# Nanobody variants against a Leptospira PIN-family toxin

The target is the PIN-family toxin component of a Leptospira toxin-antitoxin system.

Target sequence: MLKALLDTNIYISAILFKGKPRLVFQDLIDEVFTGYISKEILDEIESTLSKPKFKLDNNFIQIVLSEIRDITTFVKNKPIQDYLELRDRDDYHILESAFAAEVDYLITGDKDLLTLQKIKNFSIVTPDEYLSLKKRREI

Starting nanobody, numbered sequentially along the chain: EVQLVESGGGLVQPGGSLTLSCAASGFTFSTYGMAWYRQAPGKKRELVAFITKKGDTSYMDSVKGRFTISRDNAKNSVYLQMNSLRAEDTAVYYCAAQKFAFVFPSWGQGTLVTVSS

Predicted complex (target, then binder):
């Protein structure tokens, strides 16, 4: 079974907008791959959805978080010390989650993460790249 | 095939009340979350109220205390009771079925609510 981790912004985009992230999210729902999530990613989803500009009711946000937990596998982050290349330290927990879960893919739109392309055992791809690999049956 | 048929829209004066109804078929109603969305002219469609399969509810801030979503699983129906209506509530109201709050819903045809003197 393919193992993947979706970064926070993929969840936010899938929840709020129509697009490629939503197609990846549908594959998660359909168990095309095993999706991993950490406490840090869940906290970021909650914090981001809670911003006043989205005008979302707190009960709705809690329902969404509960539903995400039901379709994902929890991973507890472990510190990484080998990766000092990242300019934005706020993204370190994403890499930590991907390592801890031993995923095949990290799916993200973050350009800083994408410039790494591959770290040891997993590839870093956009939603569009994931969907292209799936269409070609490479994954 | 999911089918959702809204009814109960119409013209009402400010401060008035309306009850919207939605009859659902083509799916196992009791396993789905249900929602009402609305779309005013020139604006994006927005979530008004959501009710989970277990009956937990959420509302947009501007309708809290005025609108109530409910469901009747025996009748495969969802309702929106709208009280203290304002001109800003004028919109086409859509019933929606979604198994999860974060998935794209299946839509009804919509029913127009006009709040005007």
């Amino acid at each position: 079974m393919l193992k993947a981790l979706l970064d926070t912004n993929i969840y936010i985009s899938a929840i709020l907008f129509k697009g490629k992230p939503r197609l990846v999210f549908q594959d998660l729902i359909d168990e095309v791959f095993t999706g991993y999530i950490s406490k840090e990613i869940l906290d970021e989803i909650e914090s981001t959805l809670s911003k006043p500009k989205f005008k979302l009711d707190n009960n709705f946000i809690q329902i969404v978080l509960s539903e995400i937990r039901d379709i994902t596998t929890f991973v507890k982050n472990k510190p990484i010390q080998d990766y000092l290349e990242l300019r934005d330290r706020d993204d370190y927990h994403i890499l930590e989650s991907a390592f801890a879960a031993e995923v095949d893919y990290l799916i993200t739109g973050d350009k800083d993460l994408l410039t790494l392309q591959k770290i040891k055992n997993f590839s870093i791809v956009t939603p569009d790249e994931y969907l292209s690999l799936k269409k070609r049956r490479e994954i | 095939e999911v089918q959702l048929v809204e009814s109960g829209g119409g013209l009402v004066q400010p401060g008035g009340s309306l009850t919207l109804s939605c009859a659902a078929s083509g799916f196992t109603f009791s396993t789905y979350g249900m929602a009402w969305y609305r779309q005013a002219p020139g604006k994006k469609r927005e979530l008004v109220a959501f009710i989970t399969k277990k009956g937990d509810t959420s509302y947009m801030d501007s309708v809290k205390g005025r609108f109530t979503i409910s469901r009747d699983n025996a009748k495969n129906s969802v309702y929106l009771q709208m009280n203290s209506l304002r001109a800003e509530d004028t919109a086409v109201y859509y019933c929606a079925a979604q198994k999860f709050a974060f998935v794209f819903p299946s839509w009804g045809q919509g029913t127009l609510v006009t709040v005007s003197s």

Every structure and outcome here is a computed prediction, with no binding measurement behind it.

## 1. Mutant T57V/S58G/F102Y

T57V/S58G/F102Y is a predicted loss for binding. In the starting binder, the Thr57 backbone in CDR2 hydrogen-bonds to target Asn59, Ser58 rests against target Phe60, and Phe102 in CDR3 meets target Val64. The mutant cannot be placed reliably, so the fate of these contacts is unknown.

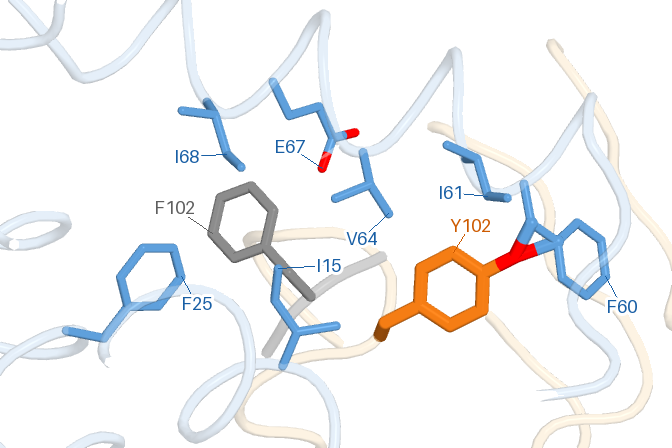
F102Y, with the old side chain gray, the new one orange, and target residues including Phe60 and Val64 blue. Here and below, any dashes link polar atoms that lie close in one sampled model; a bond that most other predictions lack is treated as absent in the text.

## 2. Mutant F50K/Y59A/K99Q

All told, the F50K/Y59A/K99Q variant is predicted to bind more weakly. Beforehand, binder Phe50 lies against target Ile63, Tyr59 grazes target Asp57, and Lys99 has no steady partner. The new geometry is uncertain, though a lysine beside hydrophobic Ile63 is a plausible cost.

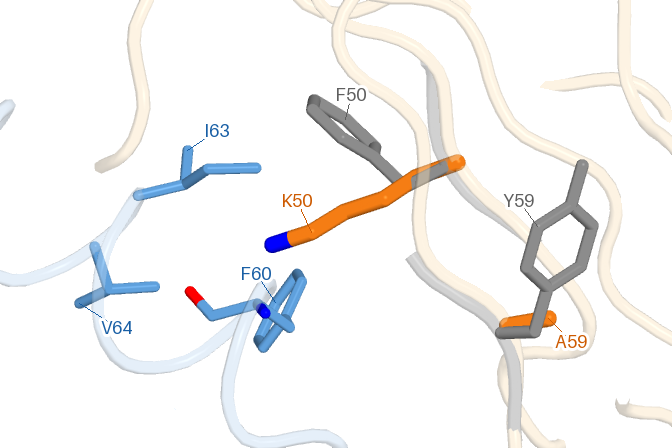
F50K/Y59A laid onto the earlier pose, near target Phe60, Ile63 and Val64.

## 3. Mutant F100V/F102Y/F104Y

For the F100V/F102Y/F104Y variant, the modelled strength of binding shrinks. Binder Phe100 originally nestles against target Ile29, Glu67 and Ile71, Phe102 against target Val64, and Phe104 against target Arg22. Valine may be too short to replace Phe100, but no dependable arrangement emerges to show this.

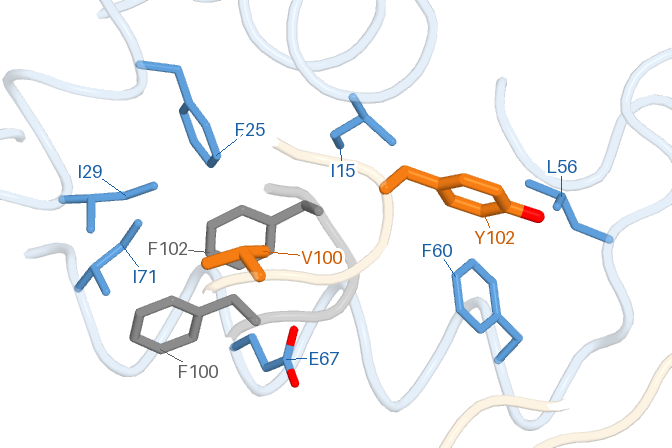
F100V/F102Y near target Ile29, Phe60, Glu67 and Ile71.

## 4. Mutant Y59H/F102R/V103Y

Predicted binding verdict, Y59H/F102R/V103Y in the binder: worsened. Binder Tyr59 and Val103 start with little or no contact, whereas Phe102 touches target Val64. Arginine may suit that nonpolar spot poorly, although the mutant's placement is unresolved.

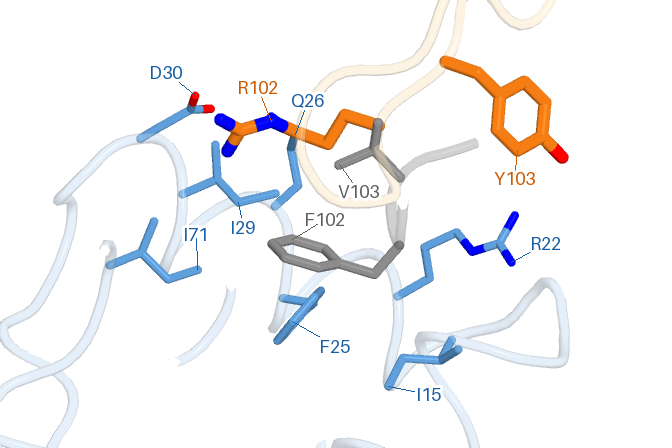
F102R/V103Y laid onto the earlier pose, near target Ile15, Arg22, Phe25 and Ile29.

## 5. Mutant S58R/Y59V/F100Y

S58R/Y59V/F100Y is a computed loss for binding. The edits could bring a charge toward target Phe60 and a hydroxyl toward target Ile29 and Ile71. Either might be costly to bury, but the new contacts cannot be assigned.

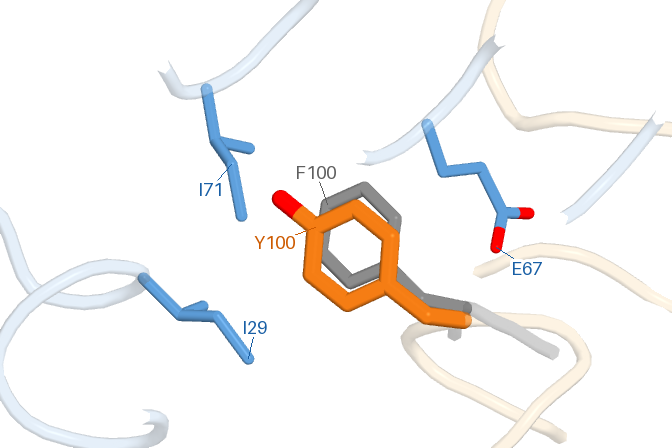
F100Y beside target Ile29, Glu67 and Ile71.

## 6. Mutant A101K

All told, the A101K variant is expected to bind more weakly. Binder Ala101 hydrogen-bonds through its backbone to target Glu67, and with lysine the complex is poorly defined. Such a close backbone approach may leave little room for a long, charged side chain.

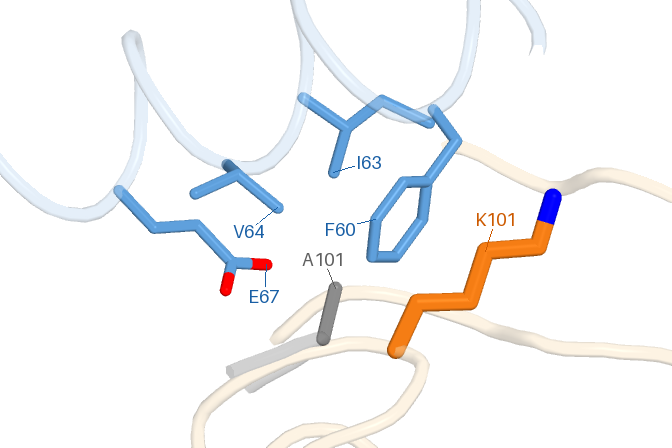
A101K among target Phe60, Ile63, Val64 and Glu67.

## 7. Mutant S58N

For the S58N variant, the predicted strength of binding persists at about the same level. Binder residue 58 exchanges contact with target Phe60 for a hydrogen bond to target Asp57, apparently an even trade. The edit is not kept.

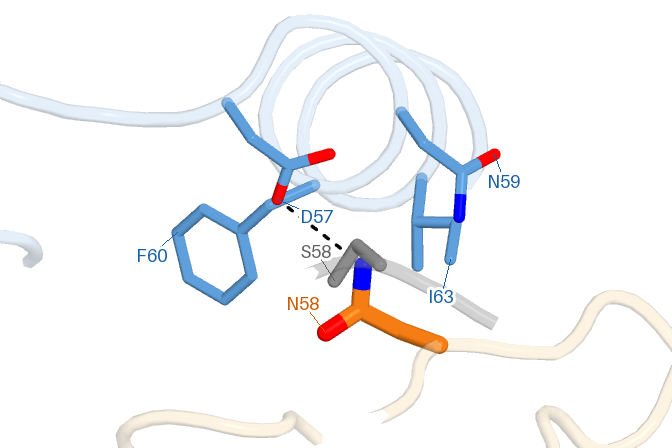
S58N near target Asp57, Asn59 and Phe60.

## 8. Mutant S58K/F104D

Computed binding verdict, S58K/F104D in the binder: worsened. Charged residues replace binder Ser58, beside target Phe60, and binder Phe104, beside target Arg22. Pairing with target Asp57 and Arg22 is conceivable, yet no trustworthy complex supports it.

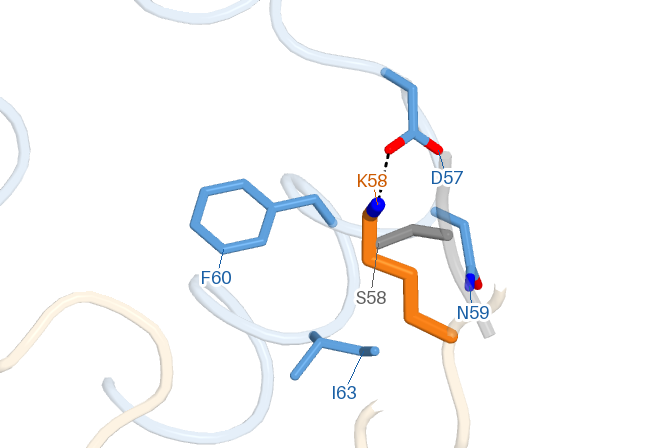
S58K near target Asp57, Asn59 and Phe60.

## 9. Mutant T52Y/F100L/F102N

T52Y/F100L/F102N is a large predicted loss for binding. Binder Thr52, which touches target Ile63, grows bulkier, while CDR3 loses the rings facing target Ile29, Val64 and Ile71. Crowding or lost hydrophobic contact could contribute, but the structure is too uncertain to say. The start remains the running best.

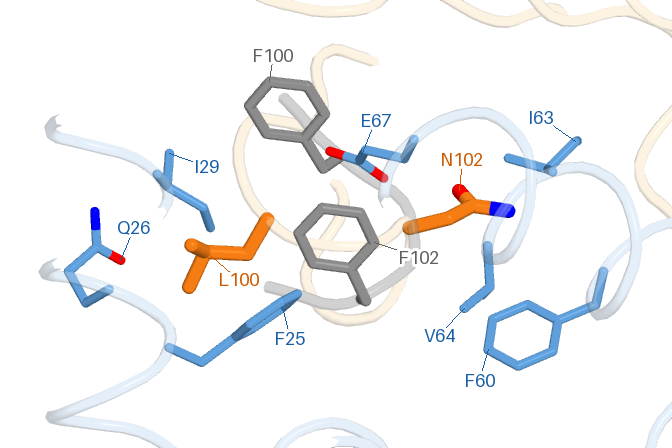
F100L/F102N near target Phe25, Ile29, Val64 and Glu67.

## 10. Mutant S58W/F102G

All told, the S58W/F102G variant is predicted to bind far more strongly, and it becomes the running best. Binder Trp58 both leans on target Phe60 and hydrogen-bonds to target Asp57. Gly102 gives up the contact with target Val64, while binder Asp56 gains target Ile63 and binder Phe104 gains target Ile29. Glycine may let CDR3 settle differently, but the edits' contributions cannot be separated.

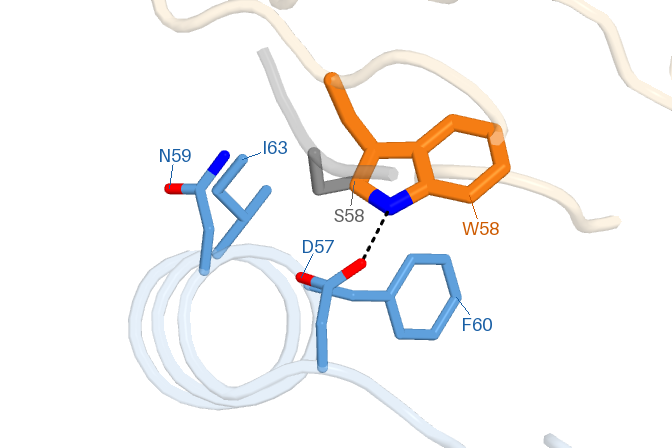
S58W with target Asp57, Asn59, Phe60 and Ile63.

## 11. Mutant F104N

For the F104N variant, the modelled strength of binding grows sharply, and the edit is carried forward. Binder Phe104 spreads across target Arg22, Phe25, Gln26 and Ile29. Asparagine keeps the Arg22 contact and hydrogen-bonds to Gln26, while binder Val103 now reaches target Phe25. The smaller amide seems to suit this partly polar patch and may make room for its neighbor.

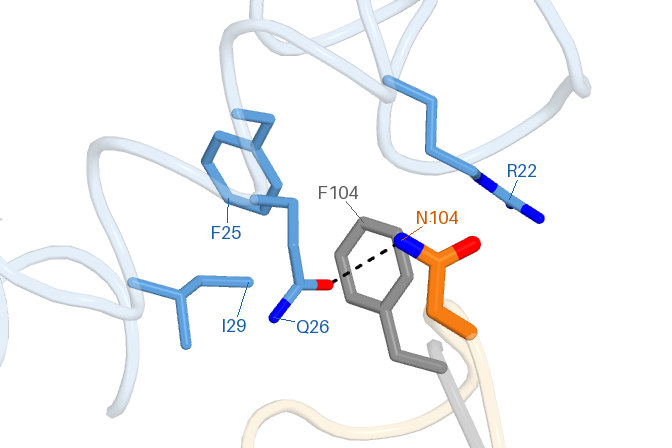
F104N with target Arg22, Phe25, Gln26 and Ile29.

## 12. Mutant T52S

Predicted binding verdict, T52S in the binder: worsened. Binder Thr52 brushes target Ile63 and Glu67, whereas serine brushes only Glu67. Binder Phe50 also loses target Phe60, suggesting that the threonine methyl supports nearby packing in this background. The running best stands.

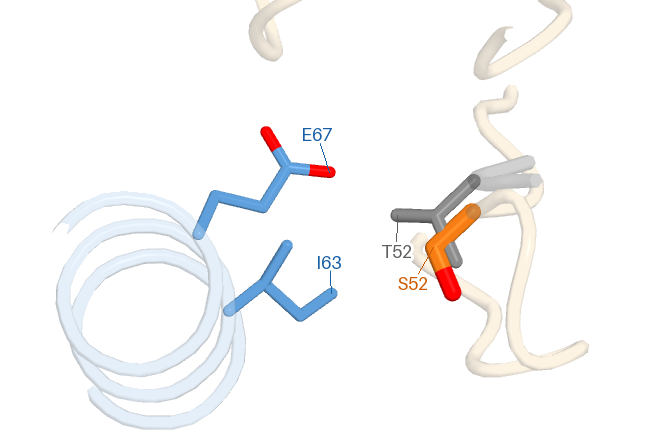
T52S beside target Ile63 and Glu67.

## 13. Mutant T52H

T52H is a large computed loss for binding and is dropped. Histidine presses on target Glu67 where threonine only skims it, and binder Lys53 gains a salt bridge to target Asp70. Binder Phe50 again parts from target Phe60, a loss that may outweigh these gains, though the contacts do not explain the size of the decline.

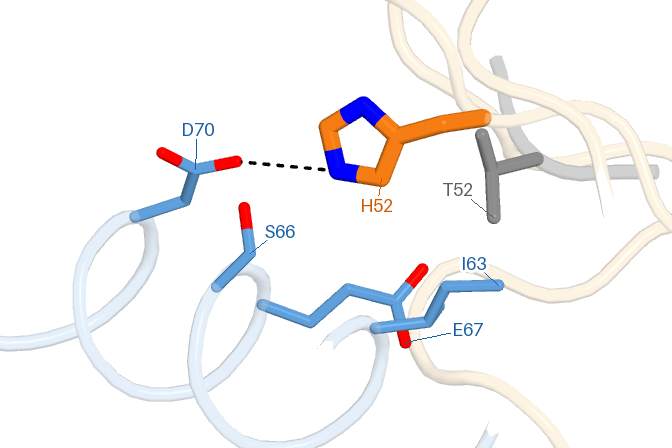
T52H with target Ile63, Ser66, Glu67 and Asp70.

## 14. Mutant T52S/D56E/W58A

All told, the T52S/D56E/W58A variant is expected to bind more strongly, and it becomes the running best. Binder Ser52 keeps a light touch on target Ile63 and Glu67, and Glu56 retains the Ile63 contact. Binder Ala58 sits against target Asn59 and Phe60 without tryptophan's hydrogen bond to target Asp57.

Binder Leu47 and Ala101 now reach target Phe60, and framework Lys64 forms a salt bridge with target Asp57, while binder Thr57 loses its backbone bond to target Asn59. Removing the bulky indole may allow a closer fit, but no mutant isolates that edit.

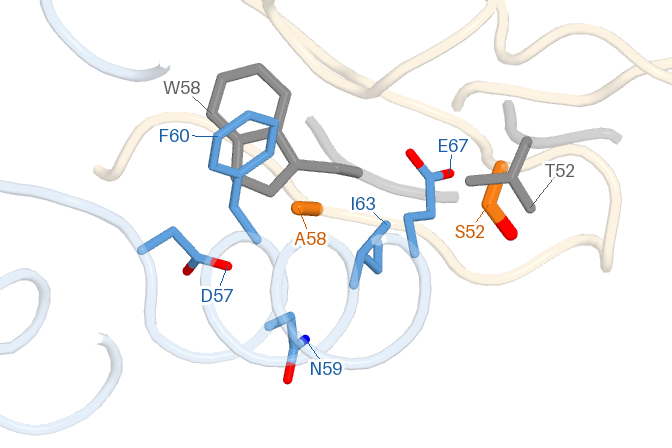
W58A and T52S with target Asp57, Asn59, Phe60, Ile63 and Glu67.

## 15. Mutant T57I/G102D

For the T57I/G102D variant, the predicted strength of binding shrinks sharply, so neither edit is kept. Binder residue 57 stays at the fringe of target Asn59 and Ile63. Where Gly102 makes only glancing contacts, aspartate meets target Ile15 and forms a salt bridge with target Arg22.

Binder Ala101 gains target Val64, but binder Val103 trades target Arg22 and Phe25 for Leu16, and binder Asn104 loses Arg22. This CDR3 rearrangement plausibly costs more than the salt bridge returns.

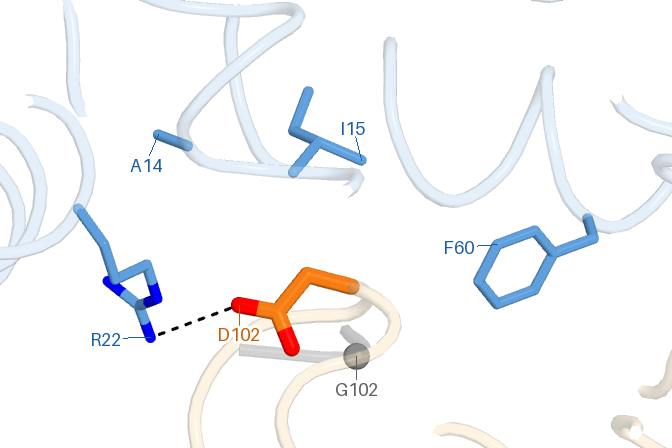
G102D with target Ala14, Ile15, Arg22 and Phe60.

## 16. Mutant T31G/E56D/A58S

Modelled binding verdict, T31G/E56D/A58S in the binder: roughly steady. Binder residue 31 in CDR1 has no lasting contact either way, and Asp56 still touches target Ile63. Ser58 keeps target Asn59 and Phe60 and adds a hydrogen bond to target Asp57, while binder Thr57 regains its backbone bond to Asn59. These bonds may merely replace bonds to water. The running best is unchanged.

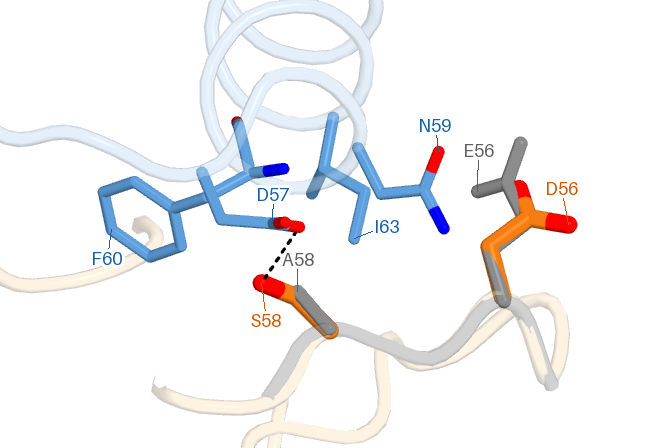
A58S and E56D with target Asp57, Asn59, Phe60 and Ile63.

## The resulting design

The overall best is mutant 14, predicted to bind far more strongly than the start, with a confidently modelled interface. Relative to the start, it carries T52S/D56E/S58A/F102G/F104N.

Final sequence: EVQLVESGGGLVQPGGSLTLSCAASGFTFSTYGMAWYRQAPGKKRELVAFISKKGETAYMDSVKGRFTISRDNAKNSVYLQMNSLRAEDTAVYYCAAQKFAGVNPSWGQGTLVTVSS

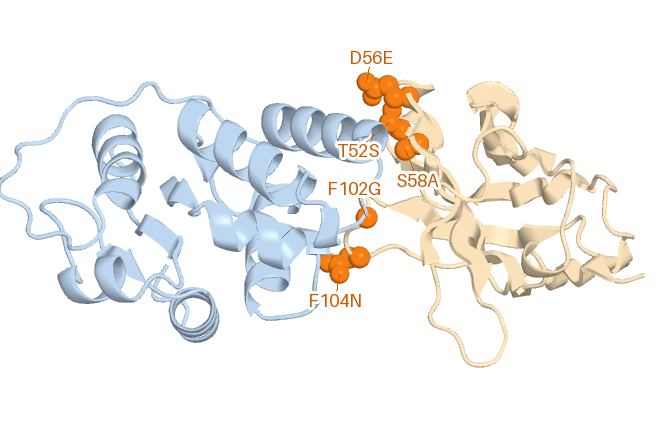
The final complex, with the target pale blue, the binder pale orange, and side chains that differ from the start as orange spheres.

## What this target wants from a binder

The predictions favor hydrophobic cover for the target's helices. Binder Phe100 lies among target Phe25, Ile29, Val64, Ile68 and Ile71, and every mutant replacing it fares worse, though always with other edits present. Binder Leu47, Phe50, Ala58 and Ala101 surround target Phe60, and binder Val103 covers target Phe25.

Around this core, they favor polar partners, most clearly a small amide at binder position 104 for target Gln26. Binder Lys54, Lys64 and Lys99 pair with target Asp70, Asp57 and Asp30, respectively.

Elsewhere on the binder, they favor alanine at 101, glycine at 102, and threonine or serine at 52, depending on background. Position 58 accepts uncharged residues of very different sizes. The predictions argue against lysine at 101, rings at 52 and, from combined edits only, charges at 50, 58 or 102. An added salt bridge appears to be a poor bargain when it displaces existing packing.